The target is the acyl-CoA thioesterase YbgC from Planctomycetota.

Target sequence: MALIYEHHLTVPPDAIDGQGHVNNVVYLNWMQDAAVAHSSAQGWTNARYKETGFSWVVRTHTIEYLREAFLNEEITVRTWIANMKKVTSLRRYEIVRDRDEAILAKAATNFAFINRKTAKIMRVPPELINSFEIVPDQT

Starting minibinder sequence: DNTELLRREEMRAQRGDDIRIAKIELRRNKKTGEVAATVDVVAFKGGEASRVRHIIFFPTEEEALRQARRTAERHLNSKNFFDL

In silico complex, binder last:
């Protein structure tokens, strides 16, 4: 059983800037895609969030760019939940080039849990907590 | 700490009640000569703060400064703070 979700992609032409490598902001899009894919695989689709009236909102992104990516490279975005607290969750990412297993970027997103209609902070319900496995940071 | 501080800059933007502050810090690794650019941007709107931090590595201070300013400007000028 894999605790870390893997989201695969090929670097497309529209990700490339005028210097021939991936624009750094594209990494944010890949992180979001991976997070949505992981949530969906655990049964929490965008439709389910809408039906239940729940939402996660981004408070913070942190991204450390270690190596450049280039057109047509095969990329794996690894993502996992490092913690889920009463009203927040921390998601971590590693963006990896498949060819040489080089880590291209490391990132984290801190989310706050809200009622979708009121936008007020609310407690993460047990059914959502129980849908994700936690991979804690080592101490 | 085997780094040396090369530069700090602050950039600001305001769009109505949306106030954004970007802080750039460049540090050189003394062993490798590699320059780390940290770009921290905070957006304040409606009593709430949103944050993004980029840490990017470059071979020279010139490249680091250029790219850090570009990254900061994208967040300062974007319609949606997290979507660029």
């Amino acid at each position: 059983m894999a605790l870390i979700y893997e989201h695969h992609l090929t670097v497309p032409p529209d990700a490339i800037d005028g210097q021939g490598h991936v624009n750094n902001v594209v990494y944010l899009n890949w992180m979001q895609d991976a997070a949505v894919a992981h949530s969906s695989a655990q049964g929490w689709t965008n439709a389910r969030y809408k039906e239940t009236g729940f939402s996660w909102v981004v408070r913070t992104h942190t991204i450390e760019y270690l190596r450049e990516a280039f057109l047509n490279e095969e990329i794996t975005v690894r993502t996992w939940i490092a913690n889920m607290k009463k009203v927040t969750s921390l998601r971590r990412y590693e963006i990896v080039r498949d060819r040489d297993e080089a880590i291209l970027a490391k990132a984290a997103t801190n989310f706050a849990f809200i009622n979708r209609k009121t936008a007020k902070i609310m407690r993460v319900p047990p059914e959502l907590i129980n849908s994700f496995e936690i991979v804690p940071d080592q101490t | 700490d085997n780094t040396e501080l090369l530069r700090r800059e602050e950039m600001r933007a305001q769009r109505g009640d949306d106030i954004r502050i970007a802080k750039i810090e460049l540090r050189r690794n003394k062993k490798t000569g590699e320059v780390a650019a940290t770009v921290d941007v905070v957006a304040f709107k409606g009593g709430e703060a949103s944050r993004v931090r980029h840490i990017i590595f470059f071979p020279t201070e010139e490249e680091a400064l250029r790219q850090a300013r570009r990254t900061a400007e994208r967040h300062l000028n974007s319609k949606n703070f997290f979507d660029l």

All structures and binding changes described here are computed rather than measured, and reflect how a predictive model judges each variant's interface.

## Design 1: position 57

The starting binder is the first reference, and the swap is phenylalanine 57 to tyrosine, in its fourth strand. Phe57 rests against target Glu64 and Leu66. The design is predicted to bind far better and becomes the reference. Tyr57 stays against Glu64 and adds a hydrogen bond to it, so the gain likely comes from a hydroxyl that suits the neighboring carboxylate.

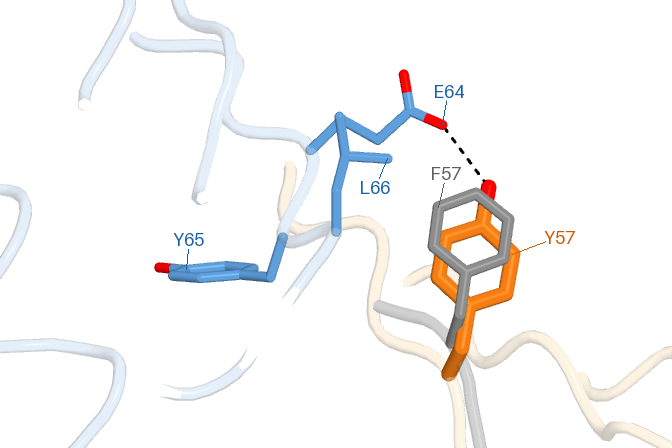
Phenylalanine 57 to tyrosine beside target Glu64, Tyr65 and Leu66, with the old side chain gray, the new one orange and target residues blue. Throughout, dashed lines are the polar contacts of just the one model drawn; the text goes by what most predictions agree on, which may be fewer bonds.

## Design 2: position 67

The swap is glutamine 67 to lysine, at a binder helix position with no consistent target contact. Predicted binding is essentially unchanged, and the reference stays. Lys67 forms a salt bridge with target Asp17, but such a pair may gain little over leaving both charges in water.

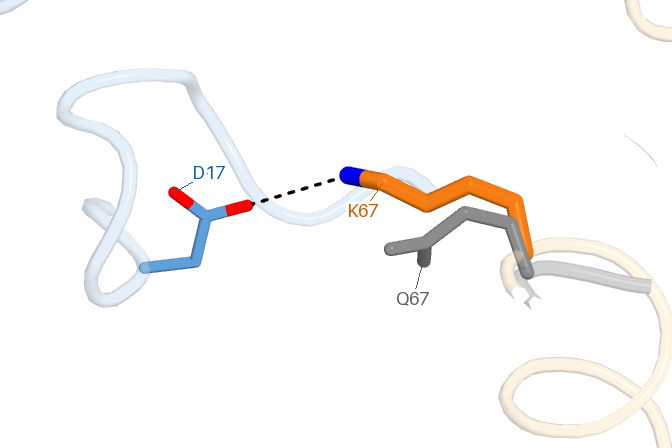
Glutamine 67 to lysine, with target Asp17.

## Design 3: positions 58 and 83

Two swaps come together: phenylalanine 58 to alanine in the fourth strand, and aspartate 83 to lysine in the binder's terminal loop. Phe58 has no lasting target contact, and Asp83 only grazes target Gln32. The pair is computed to be favorable, and both swaps enter the reference.

Neither new residue engages the target more than its predecessor. Instead the binder shifts, bringing its Val52, Thr71 and Arg74 against target Leu28, Asn24 and Asn23, respectively, while binder Glu48 and Leu84 leave target Arg59 and Val25. This repositioning may underlie the gain, which cannot be assigned to either swap.

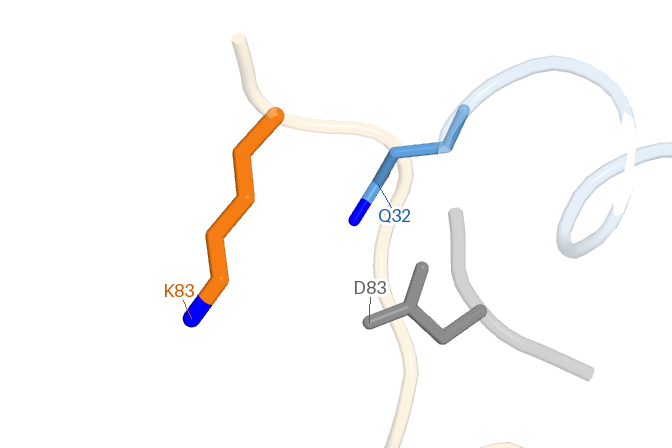
Aspartate 83 to lysine near target Gln32, with the old binder overlaid on the new pose.

## Design 4: position 51

This design changes arginine 51 to lysine in the fourth strand, where Arg51 makes backbone hydrogen bonds with target Arg59 and His61. The result is a predicted gain, and Lys51 is carried into the reference. It keeps the His61 bond, loses the Arg59 bond and lies against target Thr60. Its slimmer tip may fit better beside the threonine.

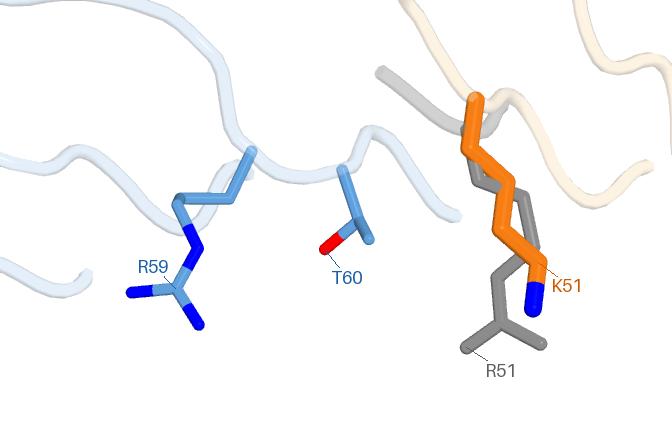
Arginine 51 to lysine, with target Arg59 and Thr60.

## Design 5: position 82

In the terminal loop, the swap is phenylalanine 82 to leucine. Phe82 sits against target Val25 and Leu28, and its backbone hydrogen-bonds to His61. The design is a poorer predicted binder and is set aside. Leu82 contacts only His61, suggesting that the smaller side chain cannot cover the hydrophobic patch on the target helix.

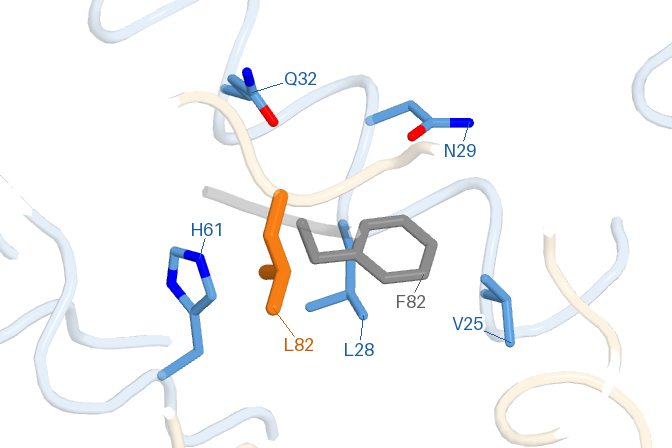
Phenylalanine 82 to leucine among target Val25, Leu28, Asn29, Gln32 and His61.

## Design 6: position 71

Threonine 71 to serine alters a binder helix residue that hydrogen-bonds to target Asn24. A predicted loss follows, so Thr71 stays. Ser71 hardly reaches Asn24, and binder Arg70 and Arg74 lose contact with target Gln19 and Val25, respectively. Threonine's methyl group probably helps orient the hydroxyl and seat the helix.

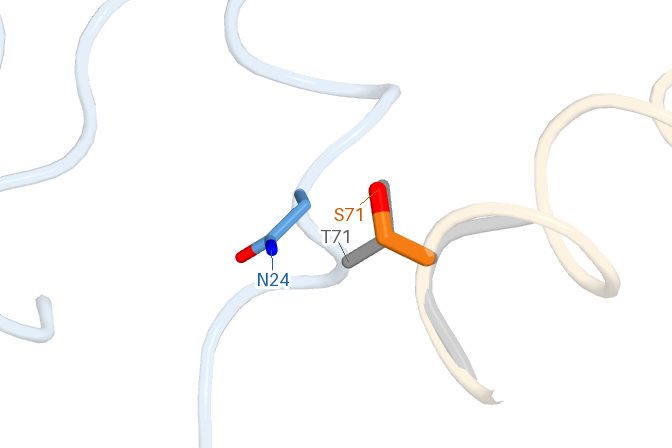
Threonine 71 to serine, with target Asn24.

## Design 7: positions 53 and 57

The swaps are arginine 53 to proline and tyrosine 57 to phenylalanine, both in the fourth strand. Arg53 pairs with the backbone of target His61 and Ile63 and lies over Thr62, while Tyr57 hydrogen-bonds to target Glu64 and touches Leu66. The design is predicted to bind far worse and is dropped.

No reliable placement of the binder emerges, so its contacts are unknown. Proline lacks the amide hydrogen needed for strand pairing and is a plausible cause, but the other swap also undoes the large gain of design 1.

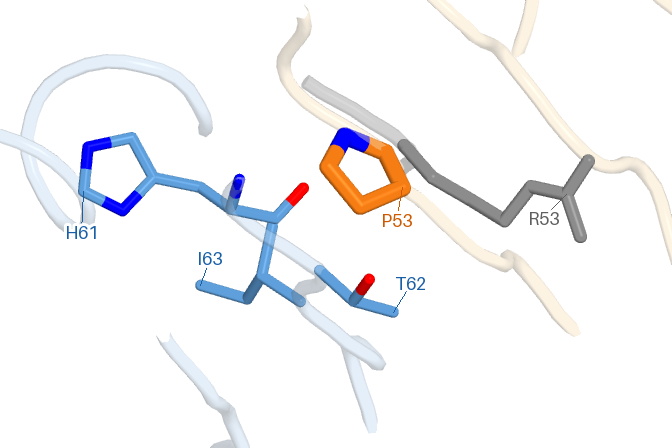
Arginine 53 to proline near target His61, Thr62 and Ile63, with the variant overlaid on the reference pose.

## Design 8: position 53

Here the only swap is arginine 53 to serine, at the strand position over target Thr62. The predicted loss is large, and the reference stands. Ser53 retains the backbone bonds and still touches Thr62, but binder Arg70 and Thr71 lose their contacts with target Gln19 and Asn24, while others form along the strand. Backbone pairing alone seems insufficient, and a short polar side chain may cover Thr62 poorly.

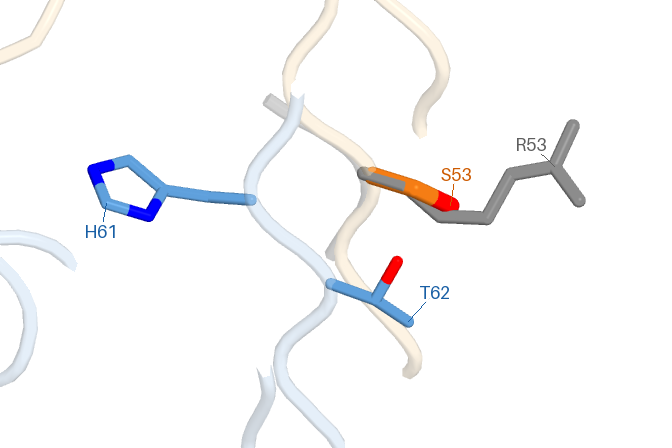
Arginine 53 to serine, with target His61 and Thr62.

## Design 9: position 56

Isoleucine 56 to tyrosine replaces a strand residue that leans on target Tyr65. The swap is computed to be unfavorable and is not kept. Tyr56 touches both Tyr65 and target Asn24, but the hydrogen bond from binder Thr71 to Asn24 disappears, along with other helix contacts. The larger ring may intrude where the binder helix meets the target.

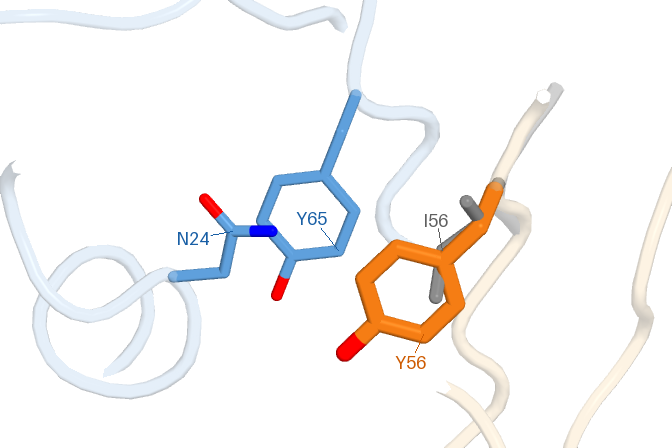
Isoleucine 56 to tyrosine, with target Asn24 and Tyr65.

## Design 10: positions 52 and 83

This design combines valine 52 to methionine in the strand with lysine 83 to leucine in the loop. Val52 nestles against target Leu28 and His61, whereas Lys83 only brushes target Gln32 and Val58. It is a much poorer predicted binder, and neither swap is retained.

Met52 contacts only His61, and the backbone of Leu83 hydrogen-bonds to Gln32. The binder shifts, and its helix loses contacts with target Gln19, Asn23 and Asn24. That movement may explain the loss, and either swap could cause it.

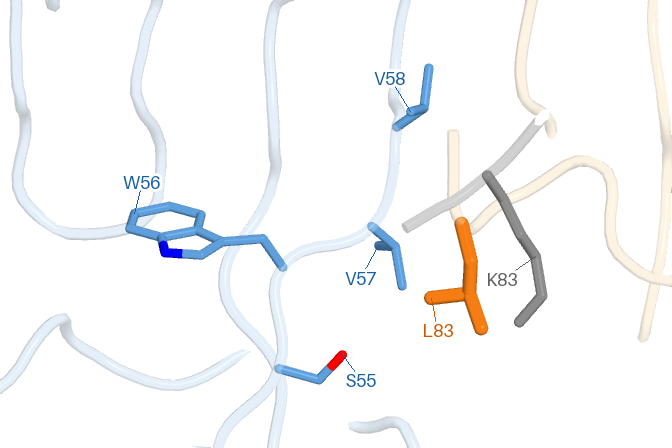
Lysine 83 to leucine, with target Ser55, Trp56, Val57 and Val58.

## Design 11: positions 70 and 74

The binder helix receives two swaps, arginine 70 to leucine and arginine 74 to lysine. Arg70 forms a salt bridge with target Asp17 and touches Gln19, and Arg74 lies against target Asn23 and Val25. The pair is computed to be about neutral, leaving the reference in place.

Leu70 makes only glancing contact, while Lys74 keeps both partners. The salt bridge appears dispensable, although rearrangements elsewhere, including binder Phe81 meeting target Val25 and Leu28, could mask a cost.

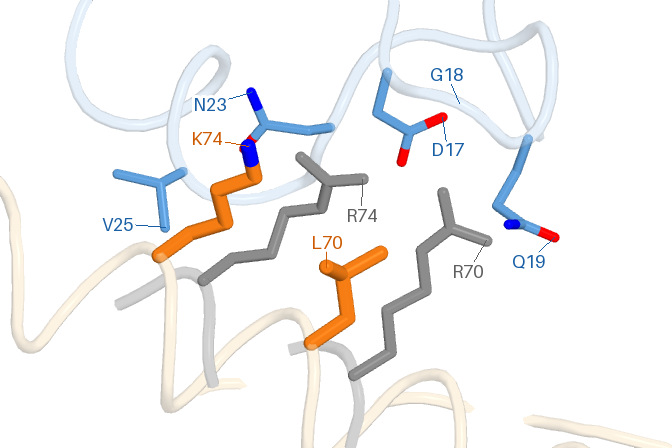
Arginine 70 to leucine and arginine 74 to lysine, with target Asp17, Gly18, Gln19, Asn23 and Val25.

## Design 12: position 53

The swap is arginine 53 to asparagine, where Arg53 pairs with the target strand and covers its Thr62. The design is predicted to bind much worse and is discarded. Asn53 keeps these contacts and adds a hydrogen bond to Thr62, yet the binder shifts and loses contacts at its Val52, Arg70 and Thr71. Like serine, asparagine is short and polar, and its low preference for strands may add to the cost.

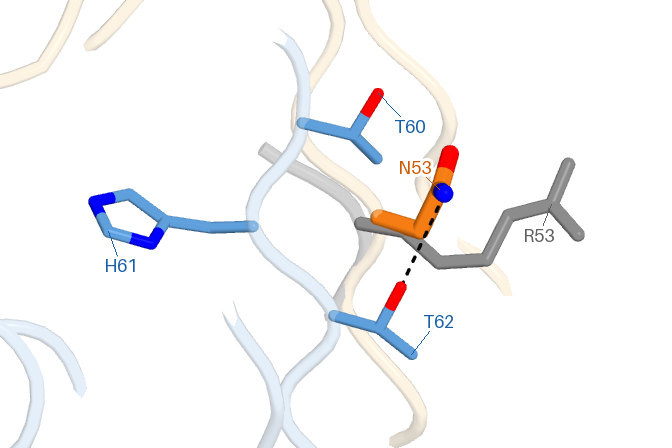
Arginine 53 to asparagine, with target Thr60, His61 and Thr62.

## Design 13: position 53

Arginine 53 to valine changes the same residue over target Thr62. The outcome is a predicted loss, so Arg53 remains. Val53 preserves the local contacts, but binder Arg70, Arg74 and Asn80 lose contacts with target Gln19, Asn23 and Asn29, respectively. Valine's nonpolar, strand-favoring side chain may explain why it costs less than serine or asparagine, although it lacks arginine's reach.

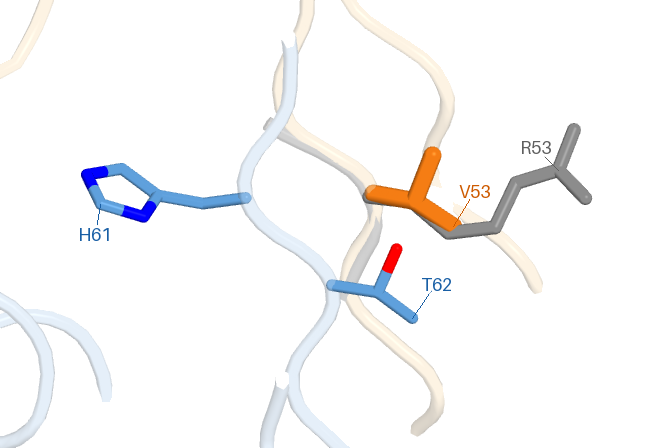
Arginine 53 to valine, with target His61 and Thr62.

## Design 14: position 52

The swap is valine 52 to phenylalanine, at the strand position facing target Leu28 and His61. Predicted binding stays about level, and the reference keeps valine. Phe52 holds on to His61 and trades Leu28 for target Val58, which binder Ser50 now also contacts, while binder Asn80 and Phe82 lose contacts with the target helix. These gains and losses plausibly cancel.

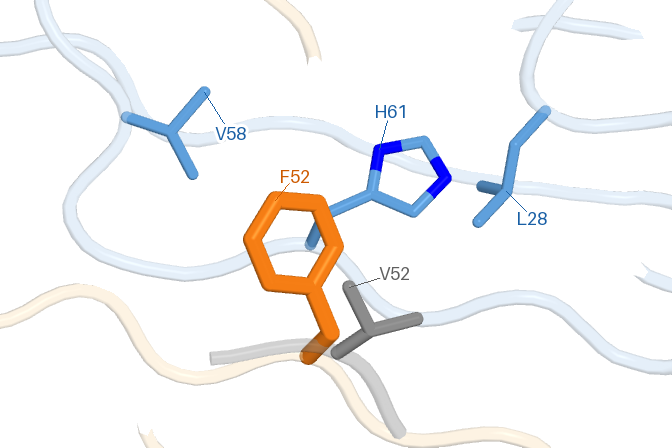
Valine 52 to phenylalanine, with target Leu28, Val58 and His61.

## Design 15: position 56

This design changes isoleucine 56 to lysine, at the strand position resting on target Tyr65. It is predicted to bind worse and is not carried forward. Lys56 still touches Tyr65 and adds a hydrogen bond to target Asn24 and a salt bridge to Glu68, while binder Tyr57 leaves target Leu66. Since tyrosine also fares worse here, isoleucine's compact, branched shape may matter more than added contacts.

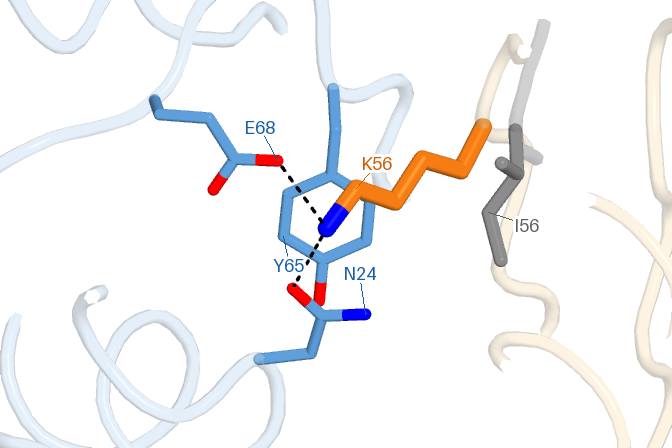
Isoleucine 56 to lysine, with target Asn24, Tyr65 and Glu68.

## Design 16: position 52

Valine 52 to arginine replaces the side chain lying against target Leu28 and His61. The swap is computed to be strongly unfavorable, and Val52 stays. Arg52 touches only His61. Phenylalanine also gives up Leu28 with no net penalty, so the likelier problem is a charge placed in a largely nonpolar site, with no substitute hydrophobic contact.

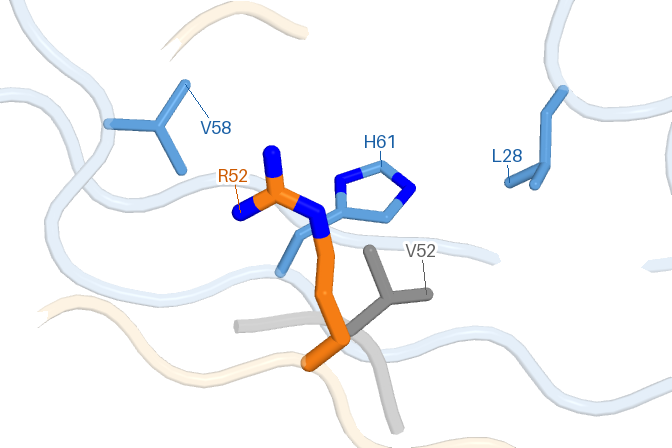
Valine 52 to arginine, with target Leu28, Val58 and His61.

## Design 17: position 53

Arginine 53 to glutamate reverses the charge of the strand residue over target Thr62. The design is a poorer predicted binder, and the reference is unchanged. Glu53 keeps the local contacts, but binder Val52, Arg70 and Thr71 each lose a partner. The penalty is smaller than with neutral serine or asparagine, suggesting that side-chain length and shape matter and that charge alone does not set the order.

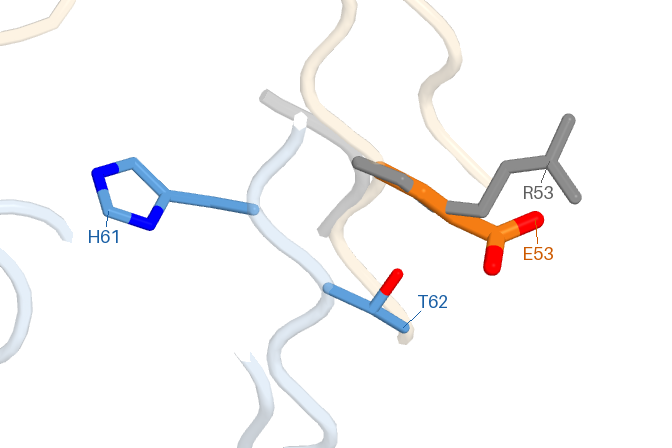
Arginine 53 to glutamate, with target His61 and Thr62.

## Design 18: position 82

The swap is phenylalanine 82 to valine, at the loop residue that covers target Val25 and Leu28 and bonds to His61. It gives a predicted loss and is not adopted. Val82 merely skims His61, and binder Arg74 and Asn80 lose contact with target Val25 and Asn29. As with leucine, a smaller aliphatic group seems unable to replace the ring.

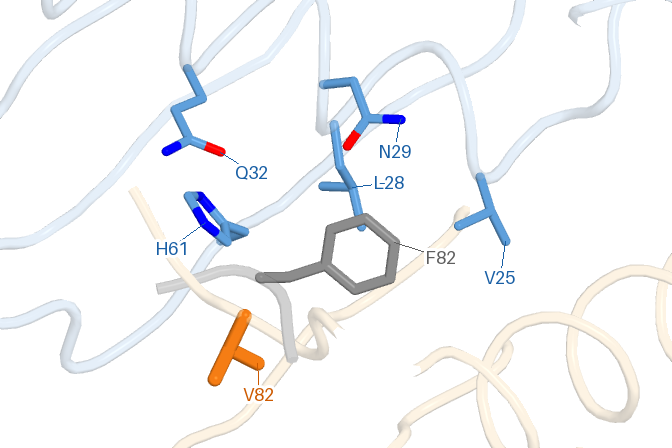
Phenylalanine 82 to valine among target Val25, Leu28, Asn29, Gln32 and His61.

## Design 19: positions 55 and 75

The swaps are isoleucine 55 to leucine in the strand and histidine 75 to tyrosine in the helix. Ile55 pairs with the backbone of target Ile63 and Tyr65 and touches Glu64, while His75 meets target Val25. Together the swaps bring a large predicted loss, and neither is kept.

Leu55 makes the same contacts as before. Tyr75 additionally reaches target Leu28, which binder Val52 and Phe82 no longer touch. Crowding by tyrosine and leucine's weaker strand preference are both possible causes, and this design cannot separate them.

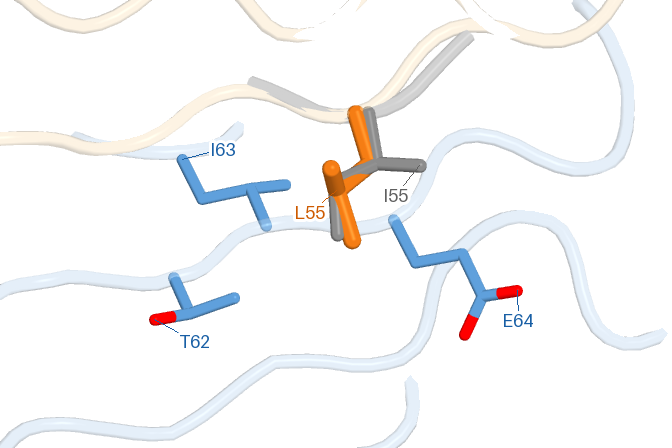
Isoleucine 55 to leucine, with target Thr62, Ile63 and Glu64.

## What the predictions favor

The best overall is design 4, which is predicted to bind far better than the start, with a confidently modelled interface. It carries arginine 51 to lysine, phenylalanine 57 to tyrosine, phenylalanine 58 to alanine and aspartate 83 to lysine.

Final sequence: DNTELLRREEMRAQRGDDIRIAKIELRRNKKTGEVAATVDVVAFKGGEASKVRHIIYAPTEEEALRQARRTAERHLNSKNFFKL

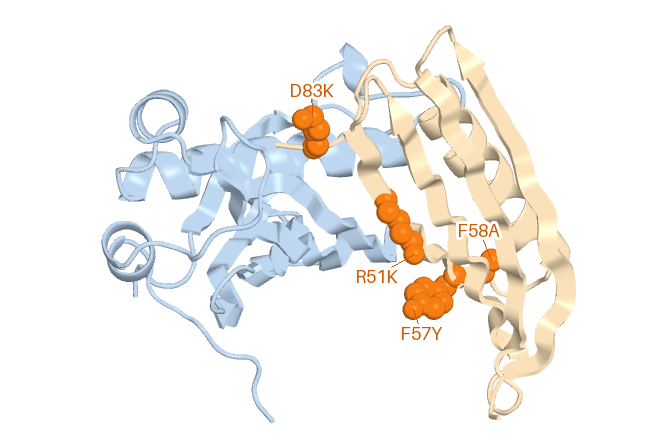
The final complex, with the target pale blue, the binder pale orange and side chains that differ from the start shown as orange spheres.

The predictions favor a binder strand whose residues 51, 53 and 55 pair with the target backbone from His61 to Tyr65. Along that binder strand they prefer lysine to arginine at 51, valine or phenylalanine at 52, the long arginine side chain at 53, and compact isoleucine at 56. Tyrosine at 57, hydrogen-bonded to target Glu64, gives the largest predicted gain.

Beside the strand, they favor binder Thr71 bonded to target Asn24, and the aromatic ring of binder Phe82 over target Val25 and Leu28. Binder Ile55 and His75 are safest retained, although they are only changed together.

The swaps to avoid are short polar residues, and probably proline, at 53, arginine at 52, long or bulky residues at 56, and smaller side chains at 71 or 82. Added salt bridges at the rim bring no predicted gain in these designs. The predictions instead favor side chains that let the binder's strand, helix and terminal loop all stay seated on the target together.